The target is a DUF7668 domain-containing protein from Delftia.

Target sequence: MTESYLENNPRIISNIKSIIKEMAKENYDVLHTKNLLGDASPQEYIERSHDIFRGKLITIPPDDALQKSYVFDLPKDPNDKYAIDVFLWSNGEESDAVATFCVRRNPKSDAQAVYLYDLKIP

Starting minibinder sequence: MKVELREDMTLEEVVAELERKRGEHPEFAEDFDYLIRLAYGKQFYLDVLRIMEEEGIDDEFLRNKSKREVWIHSHIIKVVVRRVEREYAELQ

The two are predicted to dock like this:
């Protein structure tokens, strides 16, 4: 487990915040164009987000909540080195929705180091 | 209303308390049904971890995945309980 990973990699947190900001605007097409989404279509993410939040506004988690996100090591995955589970916030409160972000082993740029892999209520 | 789910409670005790609250507060029945499913899910992965230790199963991926799932379920239970308690207080 890499519990100190997020403390040592503030750019990863910054990338996650930037993606959540676009999710709050429903800019999944923009995320897709920037290669910041997983394999599902932007429309699939939009539909899932509407099912999950039902009109509530996604808000940026506070830094102390982001630091407590779960980092899951992916030693056998050829493309990604970590999955990071982040509890999303809505209307300024923690929700039961989890966004899973993945950290690429070989990103084409620092801006593409992290992407949104999955969004769900477990 | 307070939903008291202590760490020393067995799954059976947790489910019984949630069923009791469900009966007392039918307006939150869906939330209590959700909490019951979460309690079973959490226990499933705790059982996987316990069995792995007891049987000497050395599968680092399965252990880490199971710890991940326990963490997720524990956190969601707390979030849902907090929300239900707040919504009940607002109705008073």
């Amino acid at each position: 487990m890499t519990e100190s990973y997020l403390e040592n990699n503030p750019r990863i947190i910054s990338n996650i915040k930037s993606i959540i900001k676009e999710m709050a605007k429903e800019n999944y097409d923009v995320l897709h164009t920037k290669n910041l989404l997983g394999d599902a279509s932007p429309q699939e993410y939009i539909e899932r987000s509407h099912d999950i939040f039902r009109g509530k506004l996604i808000t940026i988690p506070p830094d102390d909540a982001l630091q407590k996100s779960y980092v899951f090591d992916l030693p056998k995955d050829p493309n990604d080195k970590y999955a990071i589970d982040v509890f999303l916030w809505s209307n300024g409160e923690e929700s039961d929705a989890v966004a899973t972000f993945c950290v690429r082993r070989n990103p084409k740029s620092d801006a593409q180091a992290v992407y949104l892999y999955d969004l769900k209520i477990p | 209303m307070k939903v008291e789910l202590r760490e020393d409670m067995t799954l059976e005790e947790v489910v019984a308390e949630l069923e009791r609250k469900r009966g007392e507060h039918p307006e939150f029945a869906e939330d209590f049904d959700y909490l019951i499913r979460l309690a079973y899910g959490k226990q499933f992965y705790l059982d996987v971890l316990r069995i792995m230790e007891e049987e000497g199963i050395d599968d680092e991926f399965l252990r880490n995945k199971s710890k991940r799932e326990v963490w997720i379920h524990s956190h969601i239970i707390k979030v849902v309980v907090r929300r239900v308690e707040r919504e009940y207080a607002e109705l008073q």

Nothing here was measured: all structures and outcomes are computed predictions.

The first candidate carries K65F, in binder helix 3, where the lysine rests against target F72. Once K65F is introduced, the binder is predicted to be neither tighter nor weaker. The phenylalanine meets the same target ring and apparently adds little. The starting design remains the parent, the best design so far and the basis for the next mutation.

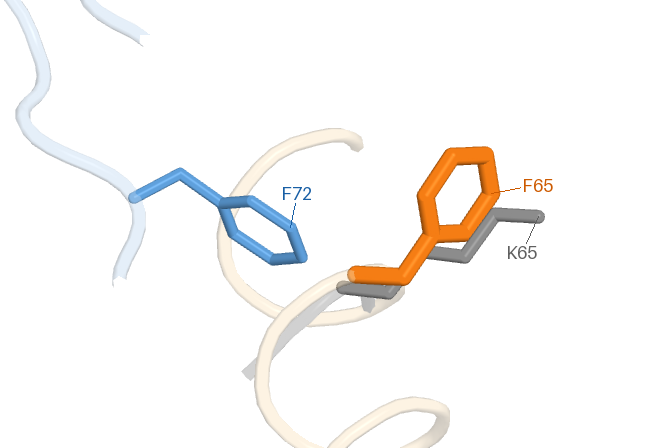
K65F beside target F72, with the old side chain in gray, the new one in orange and the target in blue. Throughout, dashed lines are the polar contacts of just the one model drawn; the text goes by what most predictions agree on, which may be fewer bonds.

W71F changes a helix 3 tryptophan that lies against target Y70 and F87. The mutation is worth a look, because it greatly improves predicted binding, and this candidate becomes the parent. Phenylalanine keeps both aromatic partners. Elsewhere, binder L38 reaches target P122, while binder F61 and K65 leave target F72. The smaller ring probably lets the binder settle into a better fit.

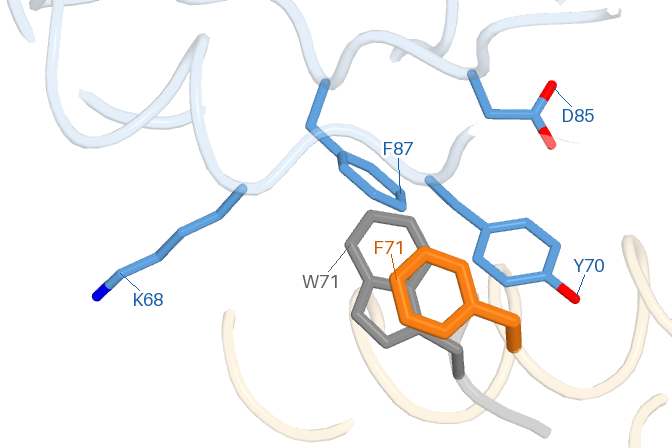
W71F with target K68, Y70, D85 and F87.

I72V shortens the adjacent binder residue, which touches target D85, F87, V98 and P122. Taken on its own, it appears to disfavor binding in the model, and the parent is kept. Valine no longer reaches target V98, which may leave a gap that this parent cannot close.

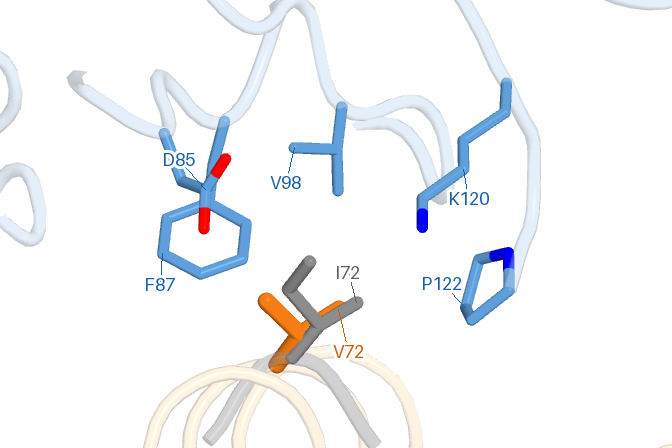
I72V among target D85, F87, V98, K120 and P122.

R68A removes a helix 3 arginine that lies on target Y70 and F72, forms a salt bridge with D85 and hydrogen-bonds to T100. Should R68A be made, recognition of the target is expected to improve, so it is carried forward. Alanine gives up the polar interactions but still touches both rings, and binder F61 gains target L74. The arginine's bulk and the cost of stripping water from its charge may outweigh what its salt bridge provides.

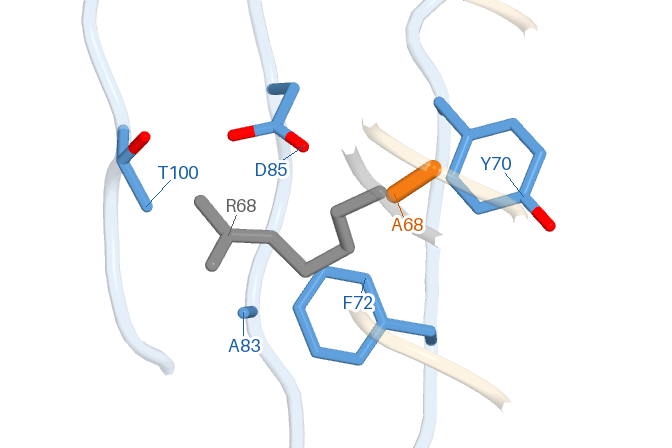
R68A with target Y70, F72, A83, D85 and T100.

I72V is now tried with A68 in place, the isoleucine again touching target D85, F87, V98 and P122. As a variant of this parent, it is a stronger predicted binder and is adopted. Valine still loses target V98, but this time binder I76 picks up that contact. The two I72V candidates differ only at position 68, which suggests that removing the arginine lets the helix pack around the shorter side chain.

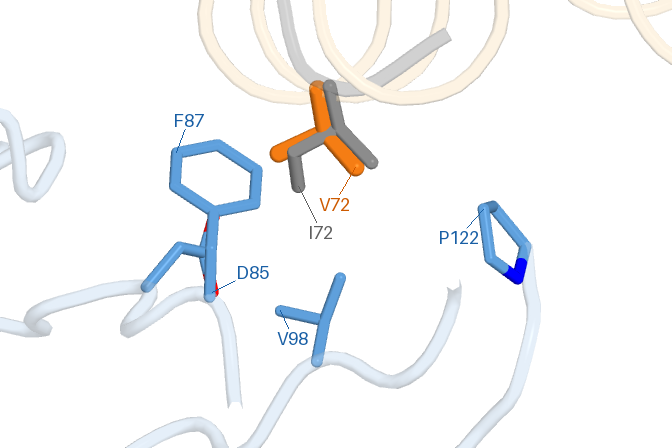
I72V with target D85, F87, V98 and P122.

V80K places a lysine farther along helix 3, where valine only grazes target D96. Once it is introduced, the binder becomes weaker in the prediction, and the mutation is dropped. The lysine finds no lasting partner on the target. A nearby acid does not guarantee a salt bridge, since the side chains must also point toward each other.

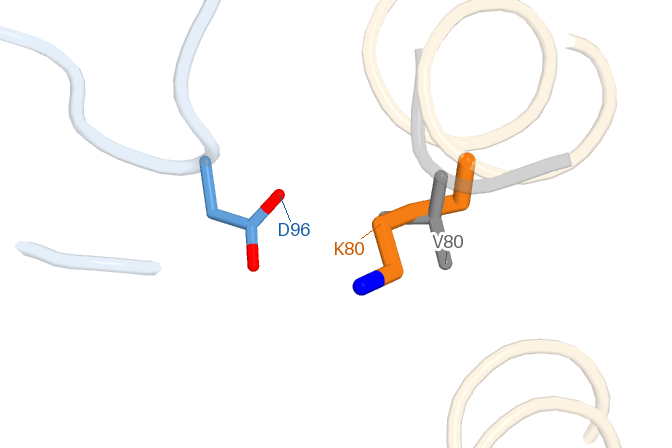
V80K near target D96.

V79N puts an amide in place of a binder valine that leans on target E94. It deserves a look because it impairs modelled binding, so valine stays. Asparagine hydrogen-bonds to E94, but binder Y34, L38 and F71 lose their contacts with target I121, P122 and F87, respectively. The polar gain seems a poor exchange for that nonpolar packing.

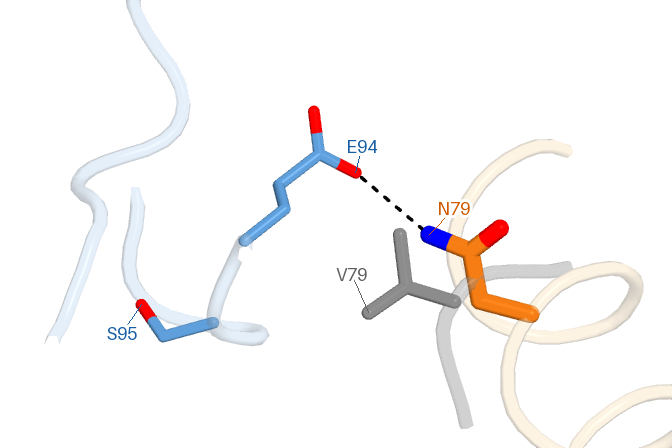
V79N beside target E94 and S95.

K65V returns to binder K65, which in this parent sits near the like charge of target K120. Taken on its own, the mutation appears binding-neutral in the prediction and is not retained. Valine removes the charge and touches target F72. As with phenylalanine here, the result suggests that little depends on this side chain.

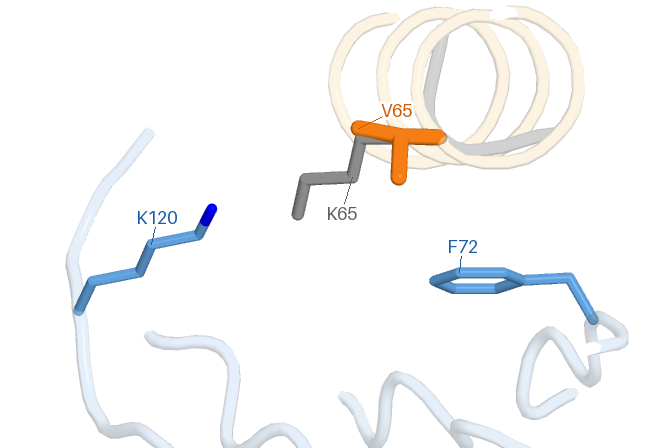
K65V with target F72 and K120.

H75R replaces a helix 3 histidine that rests on target F87. Should it be made, recognition is predicted to deteriorate sharply, and the parent stands. Arginine still touches F87 and adds a salt bridge to target E94, yet binder F71 loses F87, and binder L38 and V72 lose target P122. Accommodating the long, charged side chain probably disturbs the hydrophobic center of the interface.

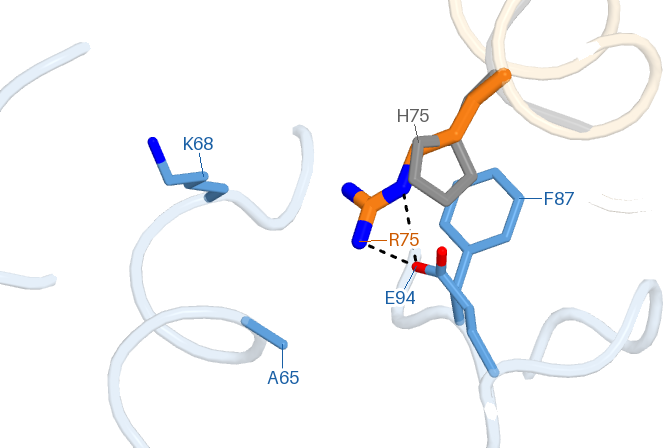
H75R with target A65, K68, F87 and E94.

Y34F lies in binder helix 2, where tyrosine contacts target D96 and I121 and hydrogen-bonds to the aspartate. As a variant of the parent, it is computed to be a stronger binder, and it takes the parent's place. Phenylalanine keeps both neighbors without the hydrogen bond. The ring seems to be the useful part, while the hydroxyl may not repay the cost of leaving water.

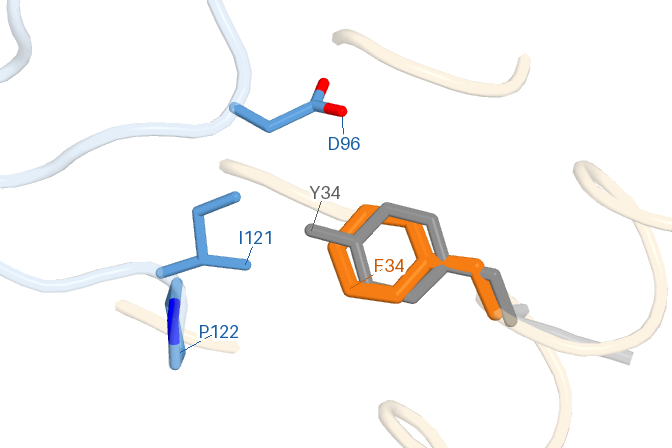
Y34F with target D96, I121 and P122.

F61I exchanges a ring for a branched side chain early in helix 3, where the binder touches target L74. With F61I in place, predicted binding is neither tighter nor weaker, and the parent is unchanged. Isoleucine contacts target P75 as well as L74, so either hydrophobic shape appears adequate against this loop.

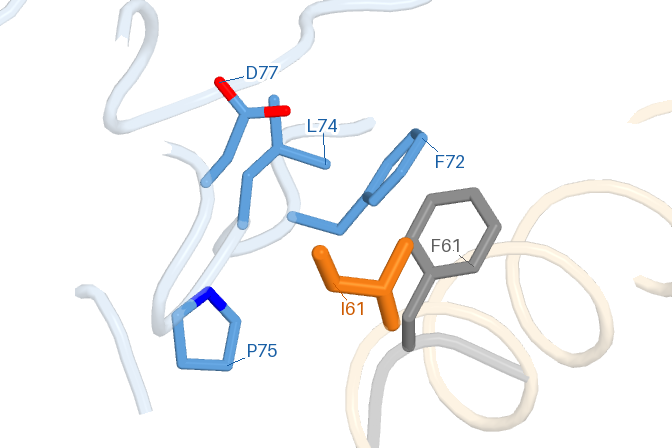
F61I with target F72, L74, P75 and D77.

E60V alters a binder glutamate that lies against target P75, close to the like charge of target D73. It is worth noting because it hardly moves predicted binding, and it is not carried forward. Valine preserves the proline contact and removes the charge. Any repulsion there is probably mild, perhaps screened by water.

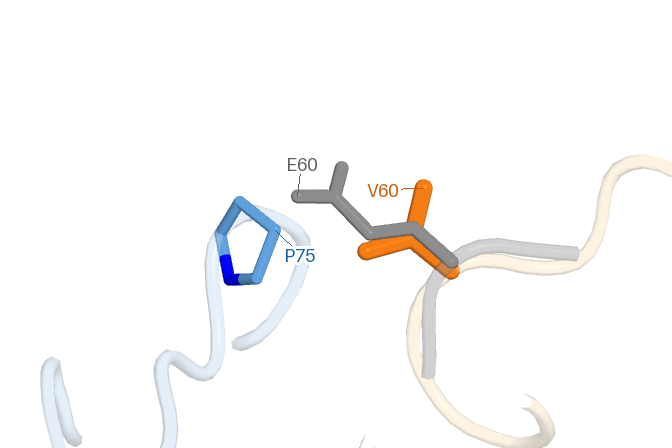
E60V beside target P75.

F71W restores the binder's tryptophan where phenylalanine now meets target Y70 and F87. Taken on its own, it appears to disfavor binding strongly in the model, so F71 stays. The larger ring adds target S69 to its neighbors, but binder H73 loses target P122 and binder I76 loses target V98. This agrees with the earlier comparison: extra bulk here likely holds other parts of the helix away.

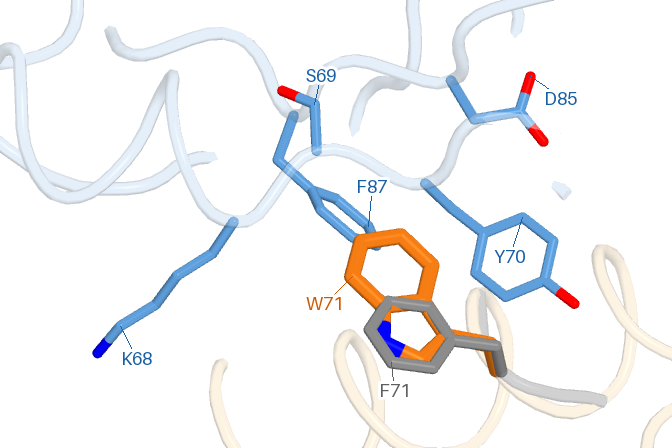
F71W among target K68, S69, Y70, D85 and F87.

E60F puts an aromatic ring in place of the binder glutamate next to target P75 and D73. Should it be made, recognition is expected to deteriorate, and the candidate is set aside. Phenylalanine touches P75, as valine does. Since valine removes the same charge without penalty, the ring's size or shape is the likelier cause, although the contacts do not show how.

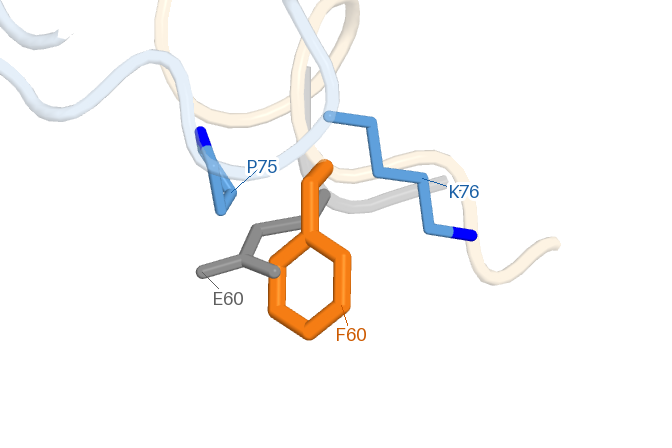
E60F near target P75 and K76.

A68R brings arginine back where the binder's alanine sits against target Y70 and F72. This variant of the parent is predicted to be a far weaker binder, and alanine is kept. The salt bridge to target D85 returns, but binder E60 and F61 part from target P75 and L74. A long side chain here seems to prop the early part of helix 3 off that loop.

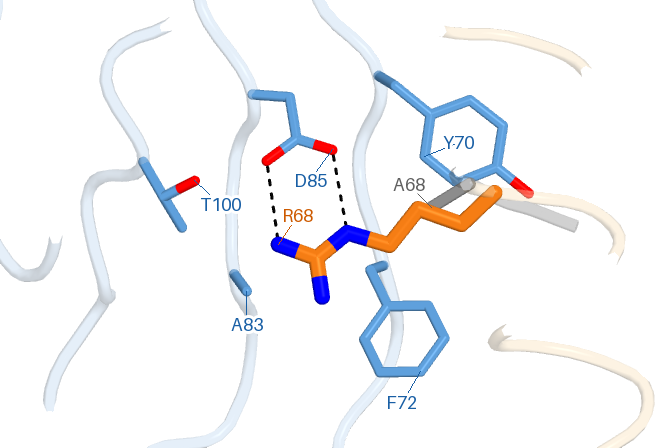
A68R with target Y70, F72, A83, D85 and T100.

R83H changes an arginine late in helix 3 that forms a salt bridge with target D96. Once R83H is introduced, modelled binding weakens, and the parent is retained. Histidine makes no persistent contact with the target. Being shorter and mostly uncharged at neutral pH, it presumably cannot replace the ion pair.

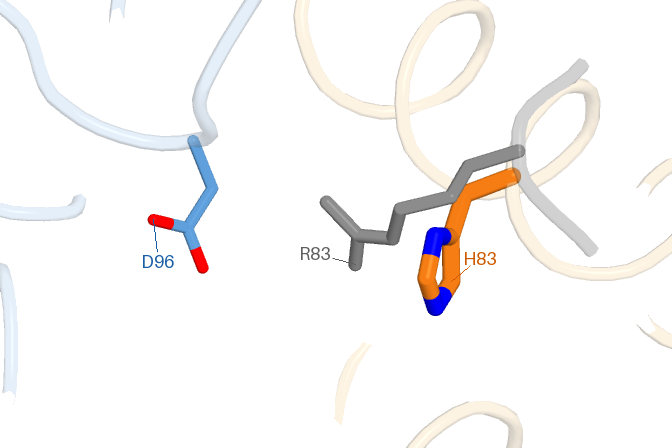
R83H near target D96.

K67E reverses the charge of a helix 3 residue that only brushes target Y70. It merits a look because it leaves predicted binding about where it was, and it is not adopted. Glutamate makes the same marginal contact, suggesting that this position is too peripheral for its charge to matter.

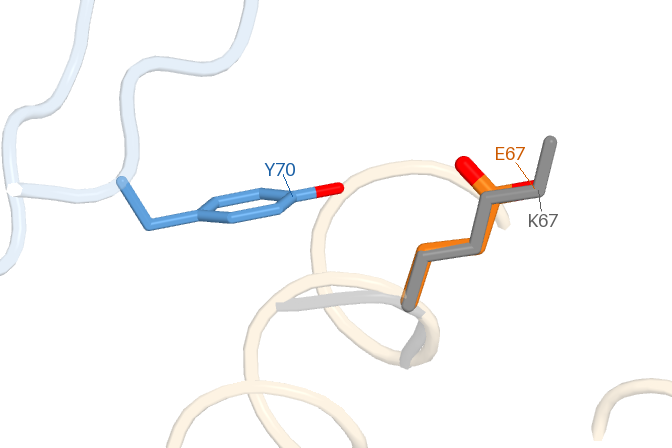
K67E near target Y70.

The best design of the series carries Y34F+R68A+W71F+I72V. It is predicted to bind far better than the starting design, and its interface is modelled with confidence.

Final sequence: MKVELREDMTLEEVVAELERKRGEHPEFAEDFDFLIRLAYGKQFYLDVLRIMEEEGIDDEFLRNKSKAEVFVHSHIIKVVVRRVEREYAELQ

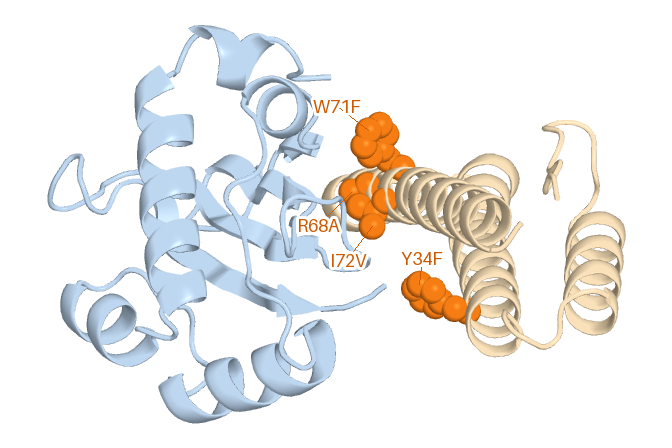
The final complex, with the target in pale blue, the binder in pale orange and the side chains that differ from the start as orange spheres.

The predictions favor a binder that lays helix 3 closely across the target's strand residues Y70, F72, F87 and V98 and the loop residue P122. That fit calls for modest nonpolar side chains on the binder: alanine rather than arginine at 68, phenylalanine rather than tryptophan at 71, and valine at 72, provided that 68 is already alanine. Binder H75 and I76 complete the packing around target F87, and binder V79 lies against target E94. From helix 2, F34 and L38 cover target I121 and P122, with phenylalanine preferred to tyrosine at 34.

Positive charge appears best placed late in helix 3, where binder R82, R83 and R86 pair with E94, D96 and E93 of the target's acidic loop, though only R83 is tested by mutation. Binder positions 61, 65 and 67 tolerate the replacements tried, and 60 accepts valine but fares worse with phenylalanine.

The predictions disfavor extra bulk at binder positions 68 and 71, an unpaired lysine at 80, and polar interactions gained at the expense of packing, as with arginine at 75 or asparagine at 79. On this target, they favor keeping the nonpolar surfaces together over adding a hydrogen bond or salt bridge.